The target is a chitinase from Gammaproteobacteria.

Target sequence: MFSSAKAFNQYIGDWDTSKVKTMSAMFMFAHTFNQNISHWDTSSVAYMSDTFRGEKAFNQPIGSWDTSNVLNMRQMFMFSETFNQNISRWNTSRVENMDRMCNDATRFSQDLTNWNVNNVYTHQMFSDYSALKKEQLPYFIN

Starting minibinder sequence: DEDEEDVMAARIGMRMLMEQLKKGSPDDIADEIEDLIDEVDEAETIEDFKEIAKKLFAILEKA

This is the structural model for those sequences.
């Protein structure tokens, strides 16, 4: 008999995500989730709000994800306890909302200065209580 | 407002996750997950979704 955590991880790991449009809050309530999902095809995803909000264990190398169609990253890593993977190469050019994206992401410290944030119209408390330093922040235009 | 956005995000995310898990489950487990999906559709608060998540993981523990 598989434990509930093992069965959960196995079903999610093999998921064909090529047509998935939203990942909003997908792991918000799966606090111990830490499967390597770097292979997921995220090219159709438009919404990544809250995806890893409140995650205690997740720290997998998702810097390889295609984010070019993403519009919303609100609270994506809010209250993330361990995440600190290099996401500096994400294409953020279509993102409109980064409110609280890294708020209380207490271990997160990556260079985000190359992010294109020209379409970000709101970024309240983007990095409050994270490990991000001022010199690592995106150059927000408003 | 932000509370409504949090609720909508949680509903959509949990619904998608539960539909994927249902597809991989034995019939009796899938039926229990289907009942929880009905609860997700009627949930109004983040606390409601937390309680539904607890029920989901309890169901998966039985499998």
């Amino acid at each position: 008999m598989f434990s509930s955590a093992k069965a959960f991880n196995q079903y999610i790991g093999d998921w064909d995500t090529s047509k998935v449009k939203t990942m909003s809050a997908m792991f918000m309530f799966a606090h111990t989730f830490n499967q390597n999902i770097s292979h997921w095809d995220t090219s159709s995803v438009a919404y990544m709000s809250d995806t890893f909000r409140g995650e205690k264990a997740f720290n997998q190398p998702i810097g390889s994800w295609d984010t070019s169609n993403v519009l919303n990253m609100r609270q994506m890593f809010m209250f993330s306890e361990t995440f600190n993977q290099n996401i500096s190469r994400w294409n953020t050019s279509r993102v409109e909302n980064m409110d609280r994206m890294c708020n209380d992401a207490t271990r997160f410290s990556q260079d985000l200065t190359n992010w294109n944030v020209n379409n970000v119209y709101t970024h309240q408390m983007f990095s409050d209580y994270s490990a991000l330093k001022k010199e690592q922040l995106p150059y927000f235009i408003n | 407002d932000e509370d409504e956005e949090d609720v909508m995000a949680a509903r959509i995310g949990m619904r998608m996750l539960m539909e994927q898990l249902k597809k991989g489950s034995p019939d009796d487990i899938a039926d229990e997950i289907e009942d929880l999906i009905d609860e997700v559709d009627e949930a109004e608060t983040i606390e409601d979704f937390k309680e539904i998540a607890k029920k989901l993981f309890a169901i998966l523990e039985k499998a």

All structures here are predicted, and the binding outcomes are computed from them rather than measured.

## Trial 1

Once the variant with p.Ile46Thr and p.Ala63Leu is considered, binding is expected to decrease relative to the starting design, which remains the parent (the best design so far). Binder Ile46, in helix 3, rests against target Met28 and Phe29, whereas the smaller, polar threonine only grazes Phe29. Binder position 63 makes no consistent contact before or after, so the lost hydrophobic packing is the likelier cause.

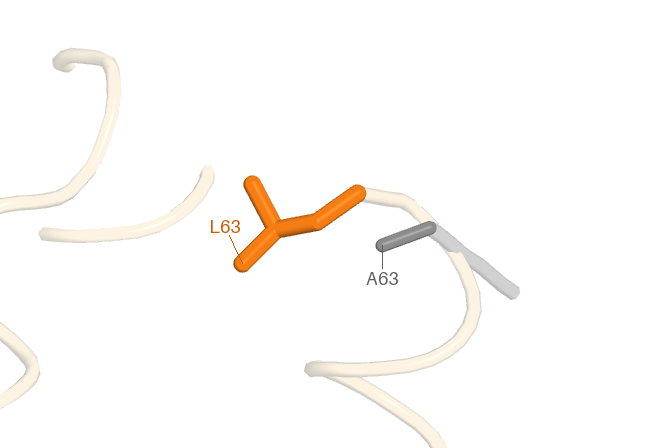
Close-up of p.Ala63Leu, with the old side chain gray and the new one orange; target residues, blue elsewhere, are too distant to be drawn. Each close-up shows one of several predicted models, with close polar atoms joined by dashes; the text follows the consensus of the predictions, so the two can differ.

## Trial 2

Applied to the parent, p.Asp6Tyr and p.Thr45Ser yield a predicted looser binder. In helix 1, binder Asp6 forms salt bridges with target Arg53 and Arg74 and a hydrogen bond with Gln75, despite lying near the like-charged Asp50. Tyrosine trades these for packing against target Met28, Asp50 and Arg53, and binder Gly13 loses its backbone hydrogen bond to target Ser24. Binder loop position 45 has no lasting contact either way, which suggests that the missing carboxylate matters more.

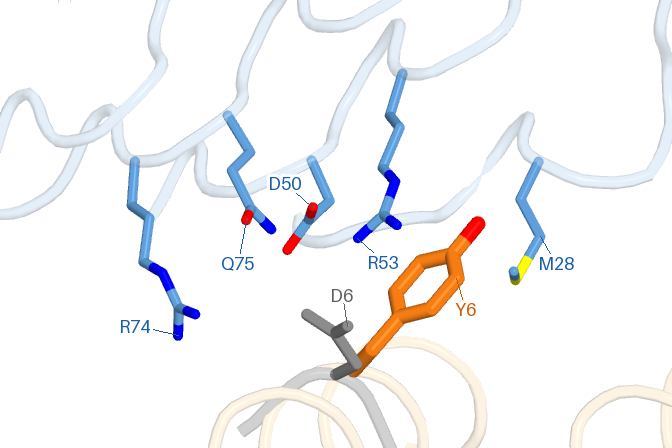
The p.Asp6Tyr site with target Met28, Asp50, Arg53, Arg74 and Gln75.

## Trial 3

Once p.Asp6Asn and p.Lys50Trp are introduced, the binder is predicted to bind much more loosely. No reliable bound arrangement emerges, so only the old contacts offer clues. Asparagine removes the charge that pairs with target Arg53 and Arg74, while tryptophan adds bulk where binder Lys50, in helix 3, meets target Phe29. Either could be responsible.

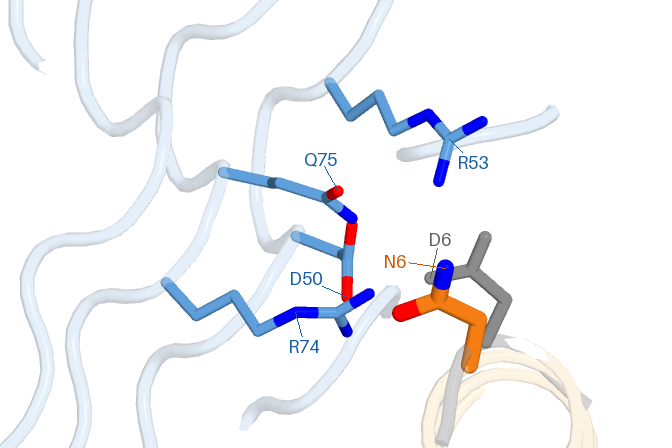
The p.Asp6Asn replacement overlaid on the parent's pose, beside target Asp50, Arg53, Arg74 and Gln75.

## Trial 4

With p.Met16Phe and p.Glu61Ala, binding is expected to fall far below that of the parent. Binder Met16, in helix 1, lies against target Trp15 and Val20, and binder loop residue Glu61 brushes target Met1 and Ser4. The variant cannot be placed with confidence. A rigid ring may fit poorly in this parent, or the acidic side chain may matter more than its light contact implies.

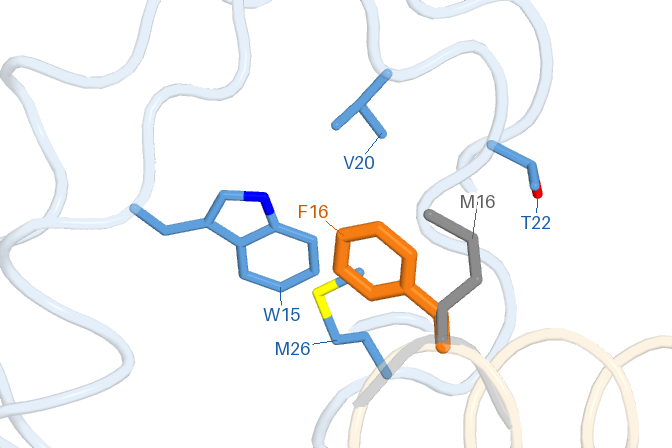
The p.Met16Phe replacement on the parent's pose, among target Trp15, Val20, Thr22 and Met26.

## Trial 5

Together, p.Asp6Arg and p.Met16Phe yield a far looser binder in the prediction, and its position on the target is uncertain. Arginine reverses the binder charge facing target Arg53 and Arg74, plausibly turning attraction into repulsion. Phenylalanine again replaces the methionine beside target Trp15 and Val20, but its own effect cannot be separated from the charge reversal.

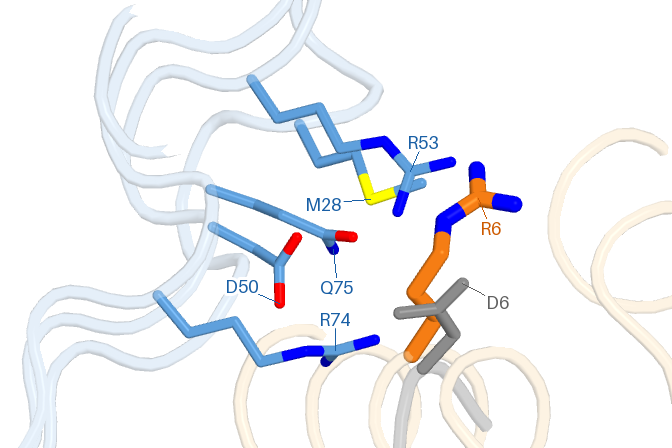
The p.Asp6Arg replacement on the parent's pose, near target Met28, Asp50, Arg53, Arg74 and Gln75.

## Trial 6

Once it carries p.Glu5Phe and p.Leu21Phe, the binder is expected to hold the target much more loosely. The replacements lie toward opposite ends of helix 1. The first removes a salt bridge to target Arg74, and the second enlarges a side chain that sits against target Phe8 and Tyr11. Lost charge pairing and crowding are both possible, but there is no dependable complex to distinguish them.

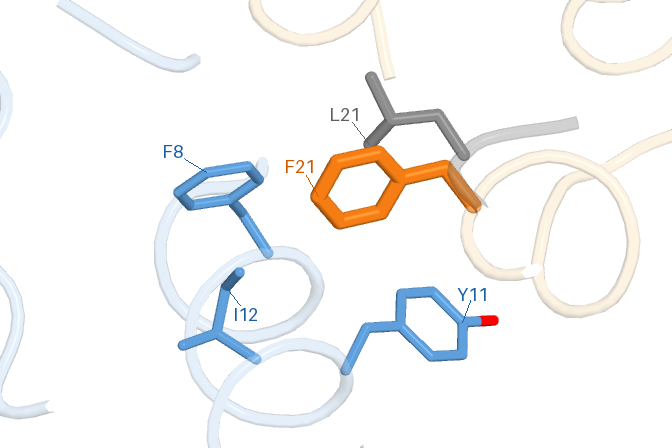
The p.Leu21Phe site with target Phe8, Tyr11 and Ile12.

## Trial 7

For the variant with p.Leu21Lys and p.Lys62Glu, predicted binding drops sharply from the parent, and no clear binding mode is found. Binder Lys62 is a loop residue without a stable target contact. Suspicion therefore falls mainly on binder position 21, where a charged amine would suit the aromatic surface of target Phe8 and Tyr11 less well than leucine's hydrophobic branch.

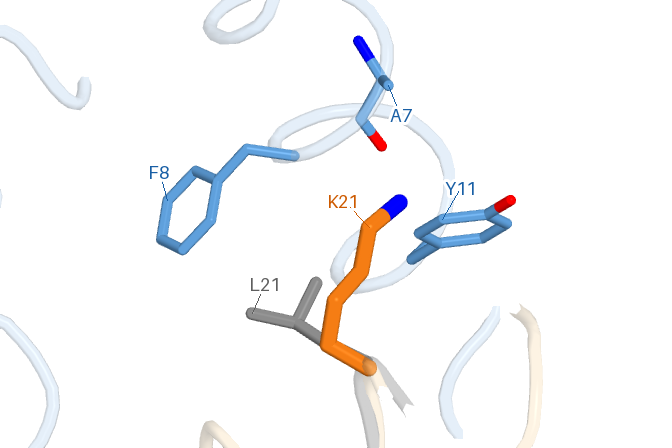
The p.Leu21Lys replacement on the parent's pose, beside target Ala7, Phe8 and Tyr11.

## Trial 8

The replacements p.Glu5Trp and p.Lys50Val yield a binder modelled as much looser than the parent. Tryptophan cannot reproduce the salt bridge from binder Glu5 to target Arg74. Valine is shorter than the lysine that reaches target Phe29 and is also less favorable in a helix. These explanations remain inferences, because the variant's placement is unresolved.

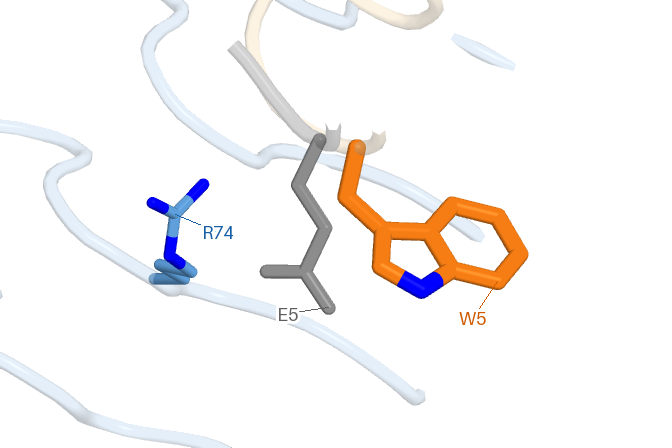
The p.Glu5Trp replacement on the parent's pose, next to target Arg74.

## Trial 9

Once p.Ala9Asp and p.Met16Trp are made, the binder is predicted to bind far more loosely, with no trustworthy docked structure. Binder Ala9, in helix 1, lightly touches target Ser24, Ala25, Ser49 and Asp50, so an aspartate there may be repelled by Asp50. Tryptophan may also be too large for the space that binder Met16 occupies against target Trp15 and Val20.

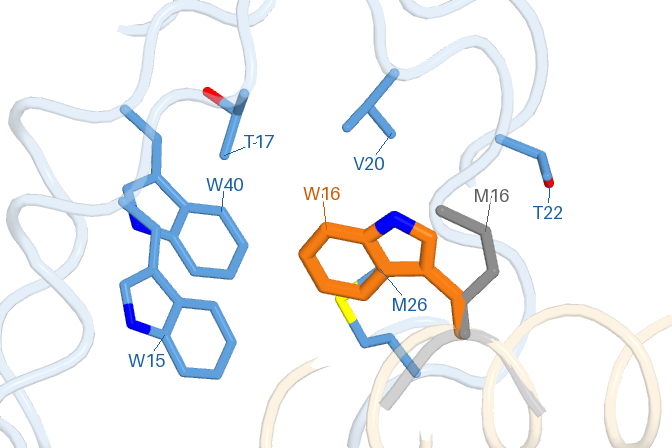
The p.Met16Trp site with target Trp15, Thr17, Val20, Thr22, Met26 and Trp40.

## Trial 10

With p.Phe57Tyr and p.Glu61Asp, binding is expected to increase greatly, and the variant becomes the parent. In helix 3, binder Phe57 contacts target Phe8 and Ala30, whereas tyrosine lies against Ala30 and Phe33. The shorter Asp61 turns the binder's glancing contact with target Ser4 into packing and a hydrogen bond.

Helix 1 also adjusts: binder Met16 and Leu17 gain contact with target Met26, and Leu17 reaches target Phe27. The salt bridges from binder Glu5 to target Arg74 and from binder Asp6 to target Arg53 are lost. The new packing and hydrogen bond appear to outweigh these losses, although neither replacement can be credited alone.

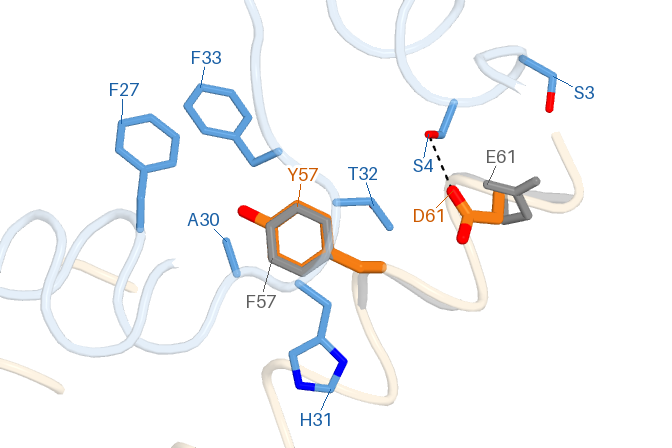
The p.Phe57Tyr and p.Glu61Asp sites, with the old binder laid onto the new pose, near target Ser4, Phe27, Ala30 and Phe33.

## Trial 11

Applied to the new parent, p.Ala10Leu and p.Lys50Glu yield a predicted looser binder. In helix 1, binder Ala10 only skims target Ala25 and Met28, while leucine packs against both and against Phe29. Binder Glu50 keeps lysine's contact with target Phe29, and binder Asp6 regains its salt bridge to target Arg53. However, binder Leu17 loses target Phe27 and binder Phe49 loses target Met28, so the local gains may come at the expense of neighboring packing.

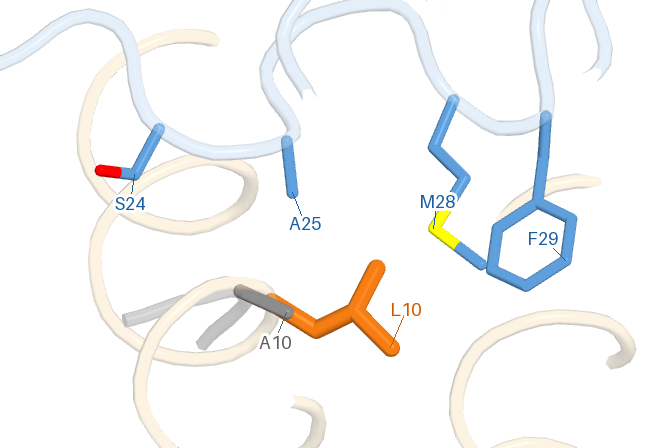
The p.Ala10Leu site with target Ser24, Ala25, Met28 and Phe29.

## Trial 12

Once p.Tyr57Arg and p.Leu60Gln are introduced, the binder is expected to bind much more loosely, and it takes up no well-defined position. In the parent, binder Tyr57 covers target Ala30 and Phe33, and binder Leu60 covers target Phe8 and Tyr11. Charged and polar side chains on this face of helix 3 probably match that largely aromatic patch poorly.

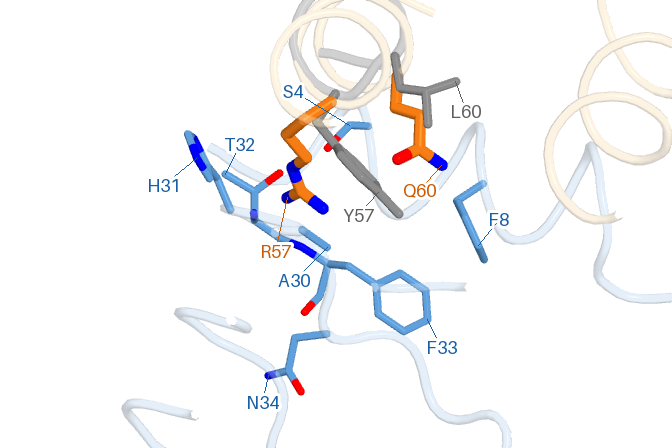
The p.Tyr57Arg and p.Leu60Gln replacements on the parent's pose, near target Ser4, Phe8, Ala30 and Phe33.

## Trial 13

For p.Gln20His with p.Gly24Met, computed binding decreases greatly relative to the parent. At the end of helix 1, binder His20 retains glutamine's contact with target Trp15 and adds a hydrogen bond to the backbone of target Tyr11. Binder Met24 packs against that tyrosine, which glycine scarcely reaches, and hydrogen-bonds to it through its own backbone. Meanwhile, binder Met16 and Leu17 lose target Met26 and Phe27, respectively, suggesting that contacts at the helix end do not compensate for disturbing its middle.

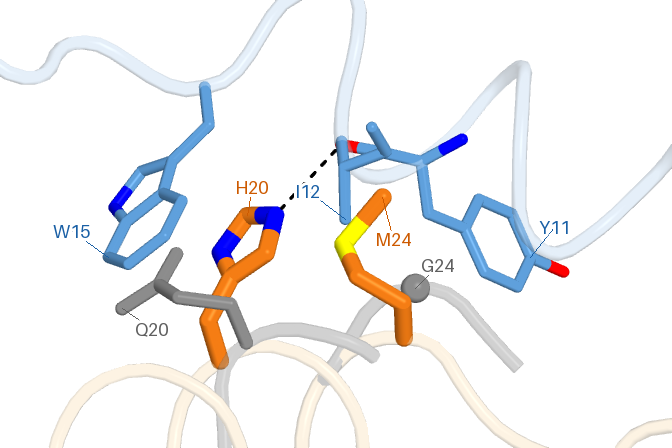
The p.Gln20His and p.Gly24Met sites with target Tyr11, Ile12 and Trp15.

## Trial 14

Together, p.Gly13Trp and p.Ile46Leu yield a far looser binder in the model, with no convincing complex. Binder Gly13 lies where helix 1 passes close to target Ser24 and Met26, probably leaving too little room for an indole ring. Exchanging binder Ile46 for leucine beside target Phe29 is chemically milder, but it may also contribute.

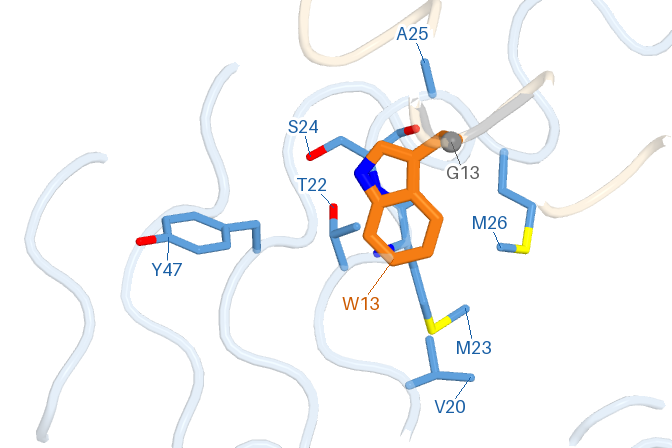
The p.Gly13Trp replacement on the parent's pose, among target Thr22, Met23, Ser24, Met26 and Tyr47.

## Trial 15

Once it carries p.Leu17Lys and p.Ser25Asp, the binder is predicted to bind much more weakly. Binder Leu17 nestles against target Met26 and Phe27, where burying a lysine charge would likely be costly. Aspartate adds another charge where binder loop residue Ser25 meets target Tyr11. The variant's geometry is too uncertain to show new contacts.

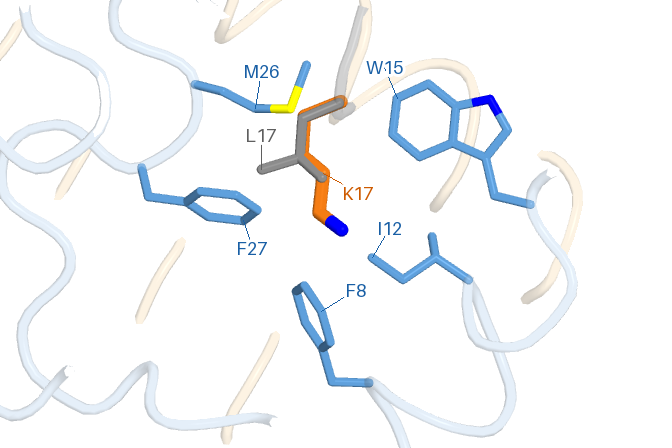
The p.Leu17Lys replacement on the parent's pose, with target Phe8, Ile12, Trp15, Met26 and Phe27.

## Trial 16

With p.Ala9His and p.Phe49Met, binding is expected to decline steeply from the parent. Binder His9 reaches target Tyr47, whereas alanine only brushes target Ser24 and Ser49. In helix 3, methionine keeps little of the contact between binder Phe49 and target Met28, and binder Ile46 and Ala53 both lose target Phe29. Binder Met16 also loses target Met26. New hydrogen bonds from binder Gln20 and Tyr57 to the target backbone apparently cannot offset the reduced hydrophobic packing.

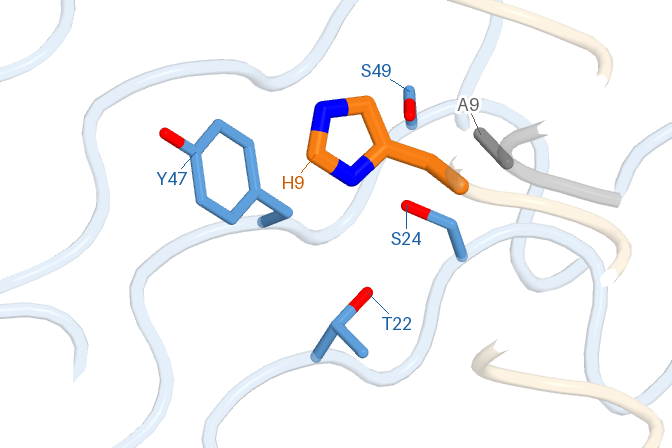
The p.Ala9His site with target Thr22, Ser24, Tyr47 and Ser49.

## Trial 17

The replacements p.Ser25Gly and p.Ile29Met yield a binder predicted to be much looser. Packing against target Tyr11 passes from binder loop position 25 to Met29 in helix 2, where isoleucine made only slight contact. In helix 3, binder Ile46 and Ala53 lose target Phe29, and binder Phe49 loses target Met28. A more flexible loop or altered packing between the helices could explain these distant losses.

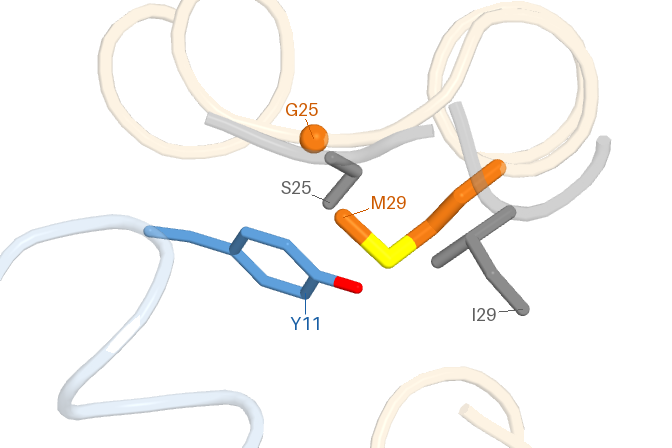
The p.Ile29Met and p.Ser25Gly sites with target Tyr11.

## Trial 18

Once p.Gly13Ser and p.Met16Phe are introduced, the binder is predicted to bind more tightly, and both replacements are carried forward. Where binder Gly13 only grazes target Ser24 and Met26, serine fits against Thr22, Met23 and Ser24 and hydrogen-bonds to the Ser24 backbone. Binder Phe16 keeps methionine's contacts with target Trp15, Val20 and Met26.

The binder shifts on the target: its Glu5 gains a hydrogen bond to target Tyr47, and its Ala9 backbone gains one to target Thr22. Binder Asp6 leaves the like-charged target Asp50, although binder Leu17 loses target Phe27. Because p.Met16Phe also appears in the much weaker predictions of trials 4 and 5, its effect may depend on the accompanying residues; neither replacement is tested alone.

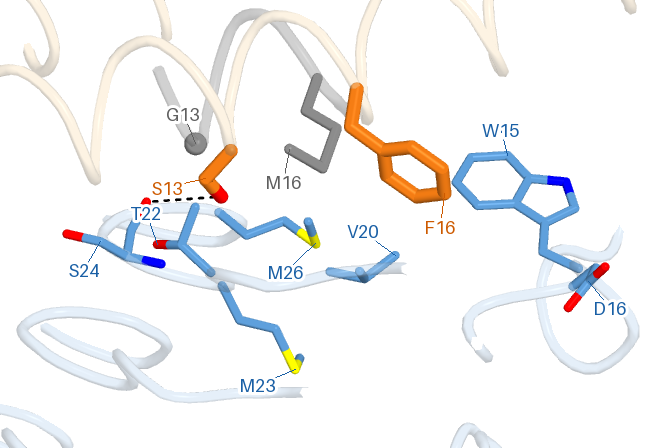
The p.Met16Phe and p.Gly13Ser sites with target Trp15, Val20, Thr22, Met23, Ser24 and Met26.

## Trial 19

For the variant with p.Ala10Lys and p.Gln20Ile, binding is expected to fall far below that of the updated parent. Binder Lys10 packs against target Ser24 and Ala25, which alanine hardly touches, and forms a salt bridge with target Asp50, but it also approaches the positive target Arg74. Binder Ile20 keeps glutamine's contact with target Trp15 and adds Tyr11, while binder Leu21 loses target Gln10 and Trp15. Charge repulsion and the displaced leucine may both contribute.

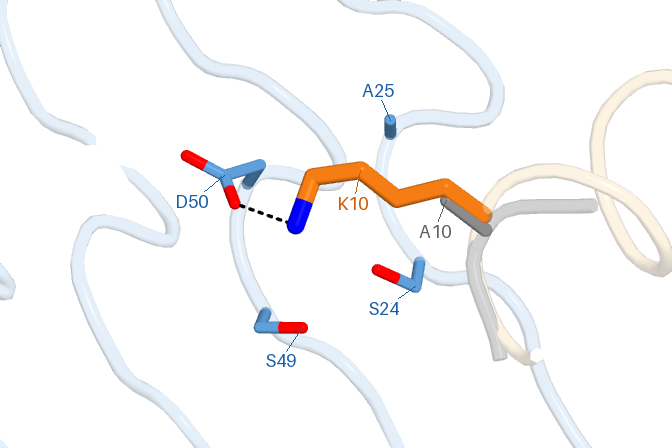
The p.Ala10Lys site with target Ser24, Ala25, Ser49 and Asp50.

## Final design and target preferences

The best design overall comes from trial 18. It carries p.Gly13Ser, p.Met16Phe, p.Phe57Tyr and p.Glu61Asp, and is predicted to bind far more tightly than the starting design, with a confidently modelled interface.

Final sequence: DEDEEDVMAARISMRFLMEQLKKGSPDDIADEIEDLIDEVDEAETIEDFKEIAKKLYAILDKA

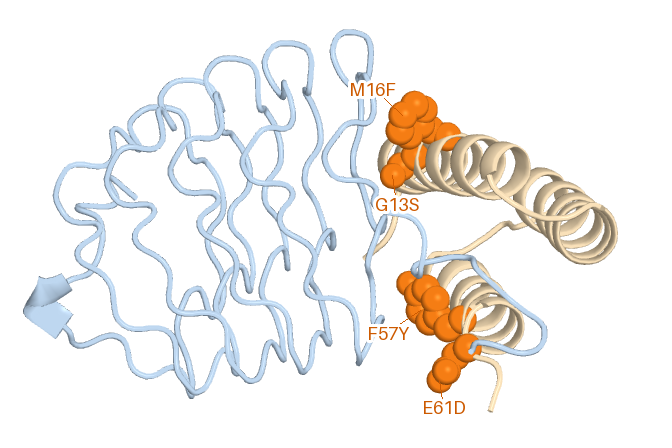
The whole final complex, with the target pale blue, the binder pale orange and the side chains that differ from the start as orange spheres.

The predictions favor a binder that lays helices 1 and 3 across the target's loops. On helix 1, hydrophobic Phe16 and Leu17 cover target Trp15 and Met26, with binder Gln20 and Leu21 also meeting that tryptophan. A small, polar serine at binder position 13 suits the close approach to target Thr22 through Ser24. At the acidic start of the helix, Glu5 hydrogen-bonds to target Tyr47, and Asp6 engages target Asn72 and Arg74.

On helix 3, the favored side chains offer nonpolar surface: binder Ile46 meets target Met28, Lys50 meets target Phe29, and Leu60 meets target Phe8. Binder Tyr57 combines aromatic packing against target Phe8, Phe29 and Ala30 with a hydrogen bond to the Met28 backbone. Binder Asp61 is retained, although its contact with target Ser4 is not evident in the final complex.

The predictions disfavor variants that remove the negative charge at binder position 5 or 6, enlarge Ala9 or Ala10, place tryptophan at 13, or put positive charge at 17, 21 or 57. Since all replacements come in pairs, these individual preferences are inferences. More broadly, the predictions favor preserving hydrophobic coverage of target Trp15, Met26, Met28 and Phe29 over adding contacts around target Tyr11.